# A nanobody on the helical face of Cgi121

The starting design was a 124-residue nanobody that set all three CDR loops against a largely helical surface of Cgi121, a subunit of the Schizosaccharomyces pombe EKC/KEOPS complex. All structures and outcomes here were computed rather than measured, and real binding may differ.

Target sequence: MILPLFPETQVHVFVYENVSNCAAIHEQLISQNPIYDYAFLDAATILYKKQVYSAIIRALEDRRDEQMKTKTIHSEVILSLSPKTEISSAFRQFSMTKKSKNIVVVKIDSKLTEEEEFERLDKLVEGNRVEFSDEELQKLIDFKVLKKNYKLDPSTLENPLASILSSIALRGYS

Starting nanobody: QVQLVESGGGLVQAGGSLRLSCAASGFTFKPYAMAWFRRAPGKEREFVATISWRGSSTFYTDSVKGRFTISRDHAKNTVSLQMNSLRPEDTAVYYCAAEPGYAIFNTASEYDYWGQGTRVTVSA

The two are predicted to dock like this:
């Protein structure tokens, strides 16, 4: 897909449920295996499509403006989900772990169609692909984790999307 | 509550210029992206331009690129659309829209807040 603000950058987002090999994927990410050059997110932390796309746009803006804090665009997406500037906290809170069961996978700068990228990714992930939609994400979210990650209280829970998007866009500028 | 009020519409001859303004008020949080959409008679609402909160990211539909400039003024809580080299096909009601965070898509369904619109008529 093409985001209007970055019309020359192709992005794909995939959602997998019931993933059985997160530990194996995690080892490949630690080893920096280039075949695994994606952002692997824990779906328990993702409630909205707009949450993921806003992090992607933030990461792409920071790349364009030479303000990236991490070494790759995919690691920058993980940082961009966080309300805090500390890289290790962002990875701890949003990255897929060995214990993750459901994941969101982001590919930036893809040279492949969605179907071609899916065929490549499906060889790496042992799980069931579901639609990247707010409906499917809502089934996979852990609201306790979401509340903790974004410090949502009862007043912000009335409009959690706006609070989450603010955290992504304003990190380091407020 | 958020309110968006457009102004600056009117009648202008082809080749002329207009500057539209959108005054924003009532925000309970920041940031928000701003956009202009337009609706020509008998047509669906179409995307014109968007600007990010910081003003650092803009995007224009192809038919207005190079002729229209979107900008924002945080001191006045306004967003503006400078429209130059106007053509009869630019005739429409122009709407200001806002969305929390970023302008992710260029479709009207993605924007939560809307003004009432201002009419622009470009005569041949």
């Amino acid at each position: 897909m093409i985001l209007p603000l970055f019309p020359e950058t192709q992005v794909h987002v995939f959602v997998y449920e019931n993933v059985s090999n997160c530990a194996a994927i995690h080892e490949q990410l630690i080893s920096q295996n280039p075949i695994y050059d994606y952002a692997f997110l824990d779906a328990a932390t993702i409630l909205y499509k707009k949450q993921v796309y806003s992090a992607i746009i933030r990461a792409l803006e920071d790349r364009r403006d030479e303000q990236m804090k991490t070494k790759t665009i995919h690691s920058e997406v993980i940082l961009s989900l966080s309300p805090k500037t500390e890289i290790s906290s962002a990875f701890r809170q949003f990255s897929m772990t060995k214990k993750s069961k459901n994941i969101v996978v982001v590919k930036i700068d893809s040279k492949l169609t969605e179907e071609e990228e899916f065929e490549r990714l499906d060889k790496l992930v042992e799980g069931n692909r579901v639609e990247f939609s707010d409906e499917e994400l809502q089934k996979l979210i852990d609201f306790k984790v979401l509340k903790k990650n974004y410090k949502l209280d009862p007043s912000t829970l009335e409009n959690p999307l706006a609070s989450i998007l603010s955290s992504i866009a304003l990190r380091g500028y407020s | 509550q958020v309110q968006l009020v457009e102004s600056g519409g009117g009648l202008v001859q082809a080749g002329g210029s207009l500057r539209l303004s959108c005054a924003a008020s009532g925000f309970t949080f920041k940031p928000y992206a701003m956009a202009w959409f337009r609706r020509a008679p008998g047509k669906e609402r179409e995307f014109v331009a968007t600007i990010s909160w910081r003003g650092s990211s803009t995007f224009y539909t192809d038919s207005v690129k190079g002729r229209f400039t979107i900008s924002r003024d945080h001191a006045k809580n306004t967003v503006s659309l400078q429209m130059n080299s106007l053509r009869p096909e630019d005739t429409a009601v122009y709407y200001c829209a806002a969305e929390p965070g970023y302008a992710i898509f260029n479709t009207a369904s993605e924007y939560d807040y809307w003004g009432q619109g201002t009419r622009v008529t470009v005569s041949a």

Numbering runs sequentially along each chain, without an antibody scheme, and residues belong to the nanobody unless marked as the target's.

In CDR3, Tyr102 lay across target Ser54, Ile57, Arg58 and Ala169 and hydrogen-bonded to target Glu61. Ile104 and Phe105 met target Tyr53, while Glu99 and Glu110 formed salt bridges with target Lys50. CDR2 also reached target Glu61, through Arg54 and Ser57, and rested Phe59 on the target's N-terminal loop. CDR1 leaned on the helix bearing target Ser166 and Leu170.

## Trial 1: Pro31→Gly, Tyr32→Phe

Together, Pro31→Gly and Tyr32→Phe in CDR1 were predicted to stabilize the complex, and this variant became the working design. Proline had pressed against target Ser166, Ala169 and Leu170, whereas glycine only grazed the latter two. Neither ring at position 32 made a lasting contact. The gain appeared at Trp53, which now touched target Ala169 and Tyr173 and hydrogen-bonded to that alanine's backbone. Removing the rigid proline may have let the loops settle, although neither mutation was tested alone.

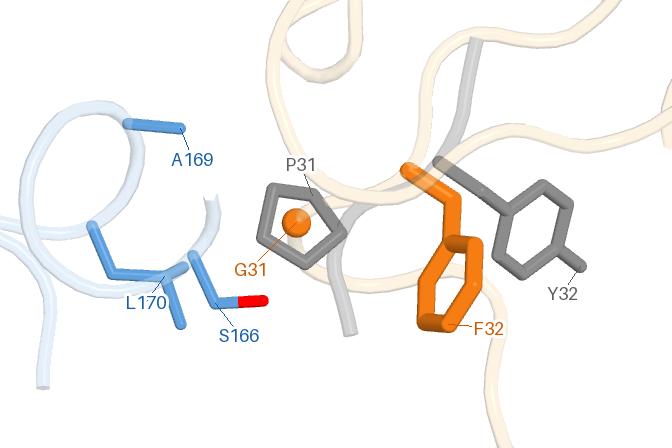
Pro31→Gly and Tyr32→Phe near target Ser166, Ala169 and Leu170, with old side chains gray, new ones orange and target residues blue. Each close-up shows one of several predicted models, with close polar atoms joined by dashes; some don't hold up in repeat predictions, and the text doesn't count them.

## Trial 2: Lys30→Thr, Phe59→Leu, Pro100→Val, Ile104→Trp

Combining Lys30→Thr, Phe59→Leu, Pro100→Val and Ile104→Trp was predicted to destabilize the complex severely, and all were dropped. Leu59 and Val100 kept their predecessors' partners, but Thr30 lacked the lysine's hydrogen bond to the backbone of target Tyr173. Trp104 traded target Lys50 and Tyr53 for target Leu5, and Ser56 lost hydrogen bonds to target Glu61 and Arg64. The bulky indole may have fitted poorly against the helix, though the blame could be shared.

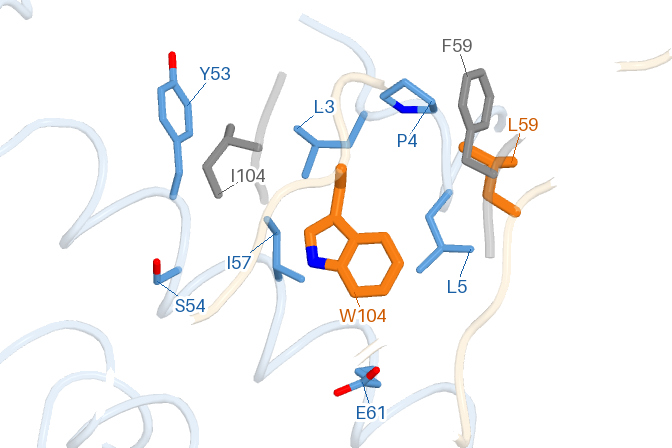
Ile104→Trp and Phe59→Leu beside target Pro4, Leu5, Tyr53 and Ile57.

## Trial 3: Ser52→Arg, Tyr102→Leu, Phe105→Leu, Asn106→Trp

For Ser52→Arg in CDR2 with Tyr102→Leu, Phe105→Leu and Asn106→Trp in CDR3, the prediction was a large destabilization, so the working design stood. The variant could not be placed reliably, leaving its contacts unknown. Ser52 and Tyr102 had both hydrogen-bonded to target Glu61, Phe105 had covered target Met1 and Tyr53, and Asn106 had touched target Pro4. Leucine offers neither tyrosine's hydroxyl nor its flat ring, and arginine needs far more room than serine, so several causes were plausible.

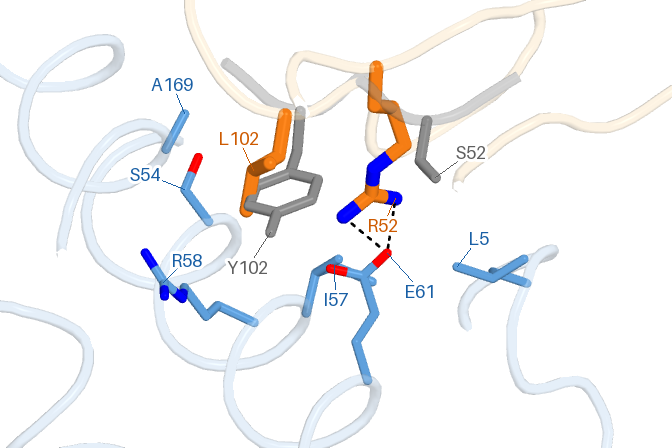
Tyr102→Leu and Ser52→Arg with target Ile57, Arg58, Glu61 and Ala169.

## Trial 4: Phe27→Arg, Phe32→Tyr, Phe105→Tyr, Thr107→Glu

Phe27→Arg and the reversion Phe32→Tyr in CDR1, with Phe105→Tyr and Thr107→Glu in CDR3, were predicted to stabilize the complex and were carried forward. Tyr105 kept the ring's contacts with target Met1 and Tyr53 and added target Lys50, perhaps because a more polar ring suited that charged neighbor. Tyr32 now reached target Ser166, while positions 27 and 107 stayed clear of the interface. Ser56 gained a hydrogen bond to target Asp65, though Trp53 let go of target Ala169. No single mutation could be credited.

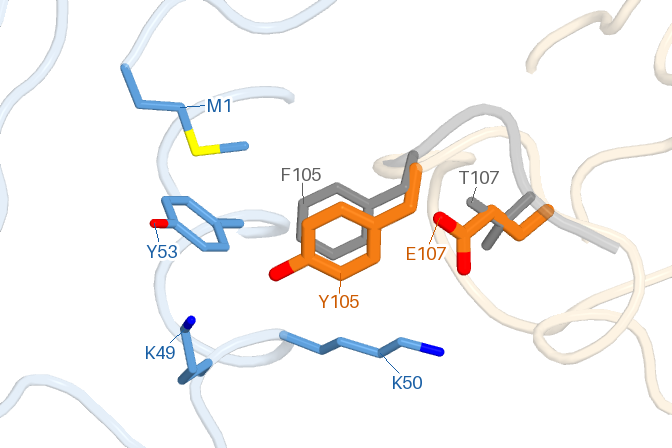
Phe105→Tyr and Thr107→Glu with target Met1, Lys49, Lys50 and Tyr53.

## Trial 5: Ala35→Gly

On its own, Ala35→Gly left predicted stability about the same and was not kept. Neither residue at this end of CDR1 engaged the target. Tyr105 slipped off target Lys50, suggesting that this contact mattered little.

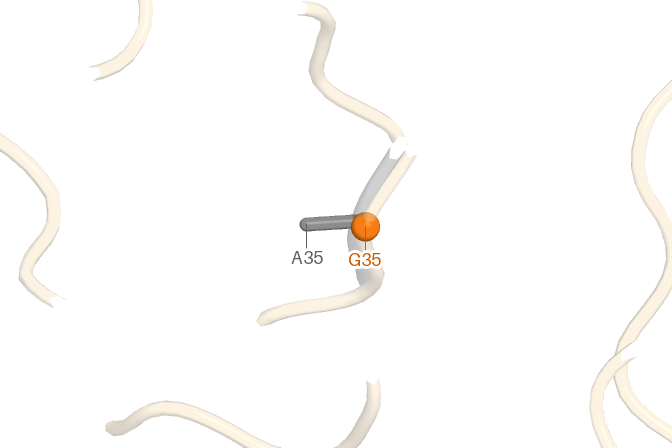
Ala35→Gly, with no target residue near enough to draw.

## Trial 6: Ser57→Ala, Thr58→Ile

The CDR2 pair Ser57→Ala and Thr58→Ile was predicted to destabilize the complex and was set aside. Serine had hydrogen-bonded to target Glu61 and Arg64; alanine, lacking the hydroxyl, simply nestled against target Leu5, Phe6 and Glu61. Position 58 only brushed target Leu5 either way. Ser56 also lost a hydrogen bond to target Arg64, and Ile104 and Tyr105 left target Lys50. Here the new packing apparently failed to repay the losses.

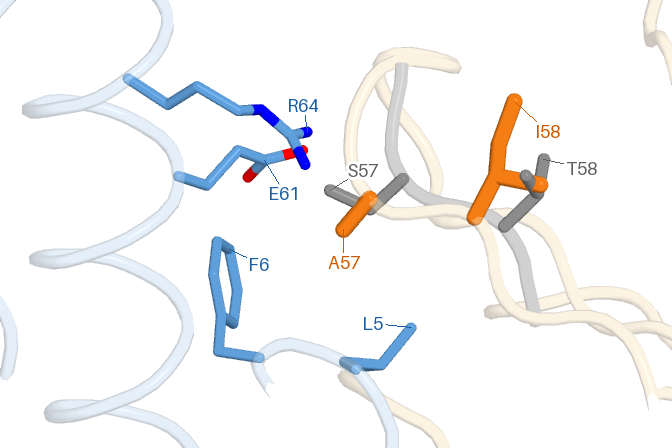
Ser57→Ala and Thr58→Ile beside target Leu5, Phe6, Glu61 and Arg64.

## Trial 7: Thr58→Ile

Thr58→Ile alone made no appreciable difference to predicted stability, and threonine stayed. The greasier side chain still only skimmed target Leu5. Some polar contacts disappeared, including the Arg54 salt bridge to target Asp65, without evident cost. This pointed to Ser57→Ala, at least alongside Ile58, as the liability in the previous trial.

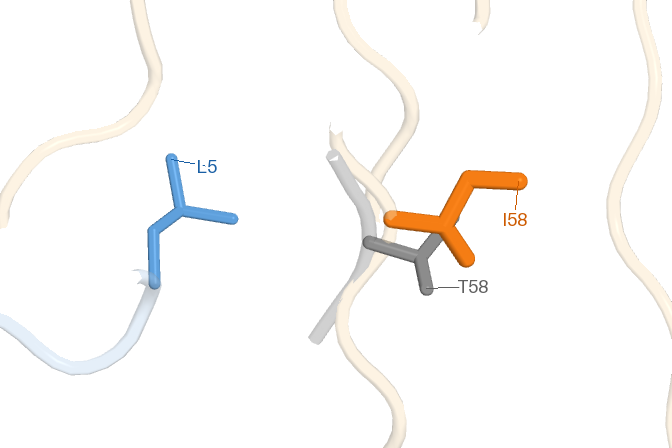
Thr58→Ile next to target Leu5.

## Trial 8: Gly31→Trp, Ser57→Tyr

With Gly31→Trp and Ser57→Tyr, the complex was predicted to be strongly destabilized, and neither was retained. Trp31 made fuller contact with target Ser166 and Leu170 than glycine had. Tyr57 exchanged serine's hydrogen bonds for bonds to the backbone of target Leu5 and Phe6. Meanwhile Lys30 left target Leu170, and Ser52 lost its bond to target Glu61. Both rings found partners, but either may have displaced neighbors in doing so.

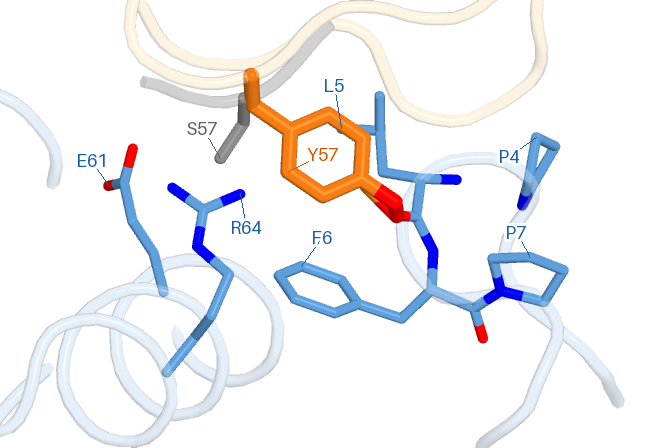
Ser57→Tyr among target Leu5, Phe6, Glu61 and Arg64.

## Trial 9: Ala35→Gly, Ser57→Ala, Glu99→Val

Ala35→Gly, Ser57→Ala and Glu99→Val were predicted to stabilize the complex slightly, and all entered the working design. Ala57 again gave up serine's hydrogen bonds and rested on target Glu61, whose backbone now accepted a bond from Arg54. In CDR3, Glu99 had already lost its starting salt bridge, and neither Val99 nor Gly35 held onto the target. Tyr105 lost its contact with target Lys50, and Glu110 its salt bridge there. These contacts did not readily explain the gain, but alanine's effect at position 57 seemed to depend on its company.

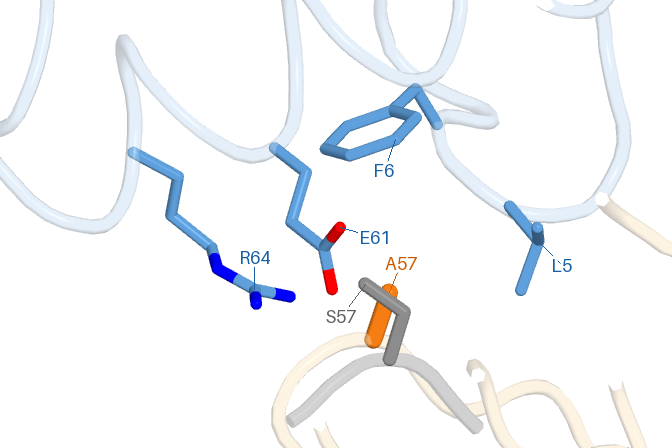
Ser57→Ala with target Leu5, Phe6, Glu61 and Arg64.

## Trial 10: Ala57→His, Ala103→Tyr, Ile104→Leu

Introducing Ala57→His, Ala103→Tyr and Ile104→Leu was predicted to destabilize the complex greatly, and the set was discarded. No trustworthy arrangement of the chains emerged. Ala57 had sat against target Glu61, Ala103 close to target Leu5 and Ile57, and Ile104 on target Lys50 and Tyr53. Rings in place of the two methyl groups may have crowded the interface, and altered branching at position 104 could have contributed.

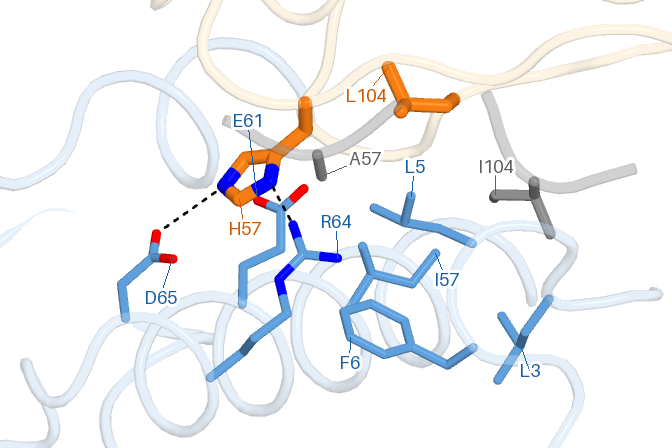
Ala57→His and Ile104→Leu with target Leu5, Ile57, Glu61 and Arg64.

## Trial 11: Lys30→Leu, Pro100→Val

After Lys30→Leu and Pro100→Val, predicted stability was essentially unchanged, so neither was adopted. Leu30 touched target Leu170 more lightly than lysine had, and Val100 kept target Ala162 while swapping target Leu165 for target Ser166. Trp53 regained its bond to the backbone of target Ala169, perhaps offsetting hydrogen bonds lost by Arg54 and Ser56. Valine's tolerance here made it a less likely culprit in trial 2.

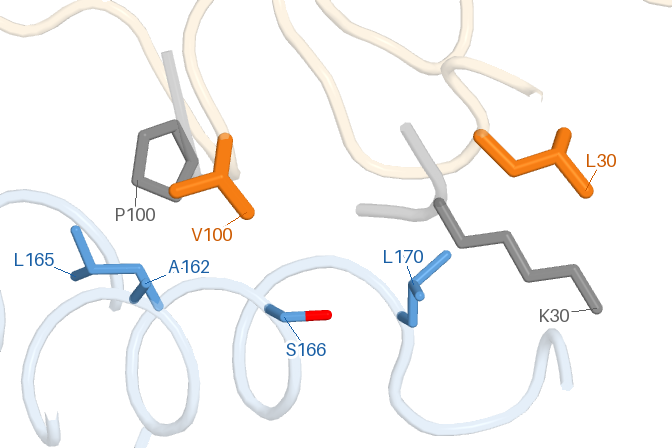
Pro100→Val and Lys30→Leu along target Ala162, Leu165, Ser166 and Leu170.

## Trial 12: Thr58→Ile, Glu107→Thr, Ser109→Asp

Thr58→Ile, Glu107→Thr and Ser109→Asp were predicted neither to stabilize nor to destabilize the complex noticeably, and the working design stayed. Ile58 grazed target Arg64 as well as target Leu5. Moving a negative charge along CDR3 probably mattered little because positions 107 and 109 had no lasting target partner before or after.

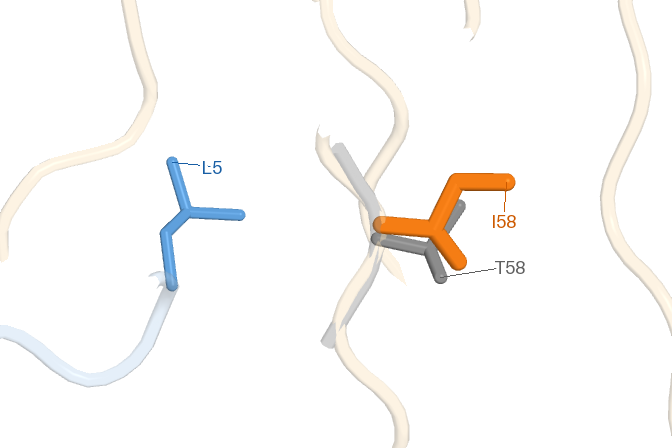
Thr58→Ile near target Leu5.

## Trial 13: Ala57→Ser, Val99→Glu, Glu107→Thr

The reversions Ala57→Ser, Val99→Glu and Glu107→Thr were predicted to destabilize the complex slightly and were not kept. Ser57 recovered its hydrogen bonds to target Glu61 and Arg64, but Arg54 lost its bond to that glutamate's backbone and Phe59 left target Leu5. Positions 99 and 107 remained out of steady contact. The serine's bonds may have come at its neighbors' expense, though its effect was not isolated.

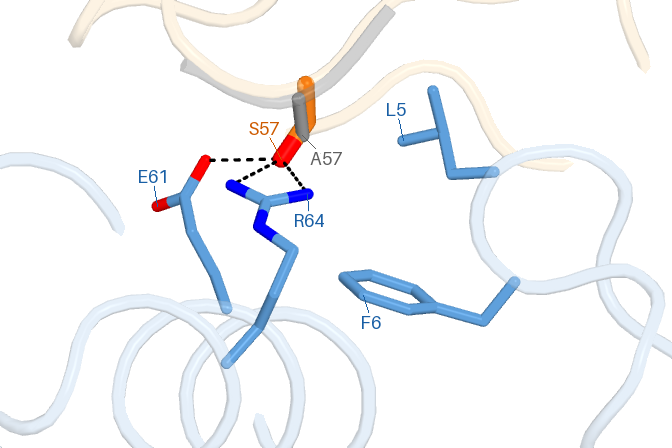
Ala57→Ser beside target Leu5, Phe6, Glu61 and Arg64.

## Trial 14: Thr58→Ile, Glu107→Thr, Ser109→Glu

With Thr58→Ile, Glu107→Thr and Ser109→Glu, predicted stability held roughly level, and none was carried forward. Glutamate at position 109 found no target partner, despite being longer than aspartate, and neither did Thr107. Ile58 again brushed target Leu5 and Arg64, and Ala57 picked up target Leu5 without apparent benefit.

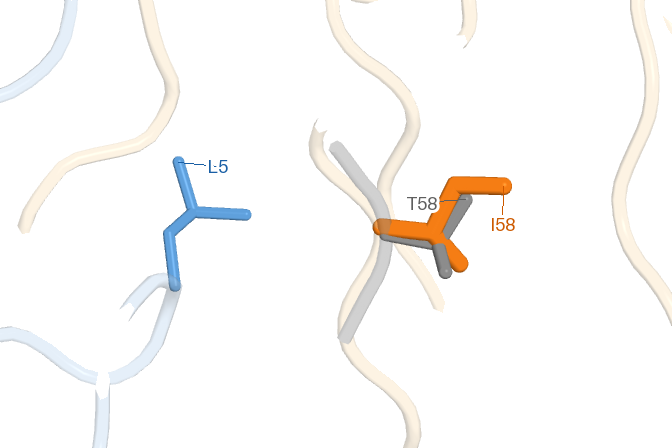
Thr58→Ile alongside target Leu5.

## The final design and what Cgi121 wants

The best design came from trial 9: QVQLVESGGGLVQAGGSLRLSCAASGRTFKGYAMGWFRRAPGKEREFVATISWRGSATFYTDSVKGRFTISRDHAKNTVSLQMNSLRPEDTAVYYCAAVPGYAIYNEASEYDYWGQGTRVTVSA

It carried Phe27→Arg, Pro31→Gly, Ala35→Gly, Ser57→Ala, Glu99→Val, Phe105→Tyr and Thr107→Glu. Its interface was modelled with confidence, and the complex was predicted to be far more stable than at the start.

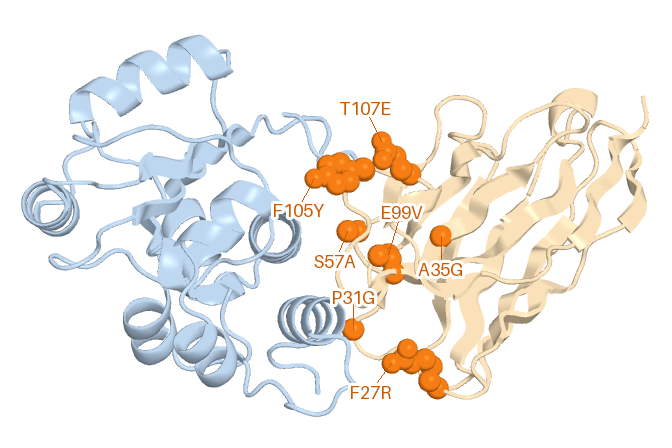
The final complex, with the target pale blue, the nanobody pale orange and side chains that differ from the start as orange spheres.

The predictions favor a polar network centered on target Glu61, supplied by the hydroxyls of Ser52, Ser56 and Tyr102. Arg54 adds salt bridges to target Glu61, Asp62 and Asp65. Around this they favor aromatic and hydrophobic packing: Tyr102 across the helix, Ile104 and Tyr105 on target Tyr53, Phe59 on target Pro4 and Leu5, and Trp53 on target Leu170. These roles rest on modelled contacts and grouped mutations, with none tested singly.

Small residues are favored at positions 31 (glycine) and 57 (alanine or serine), while positions 35, 58, 100, 107 and 109 appear tolerant of the limited changes tried. The predictions argue against bulky rings at 31, 57, 103 or 104, and against replacing Ser52, Tyr102 or Ile104, since every combination containing such a change was expected to destabilize the complex greatly.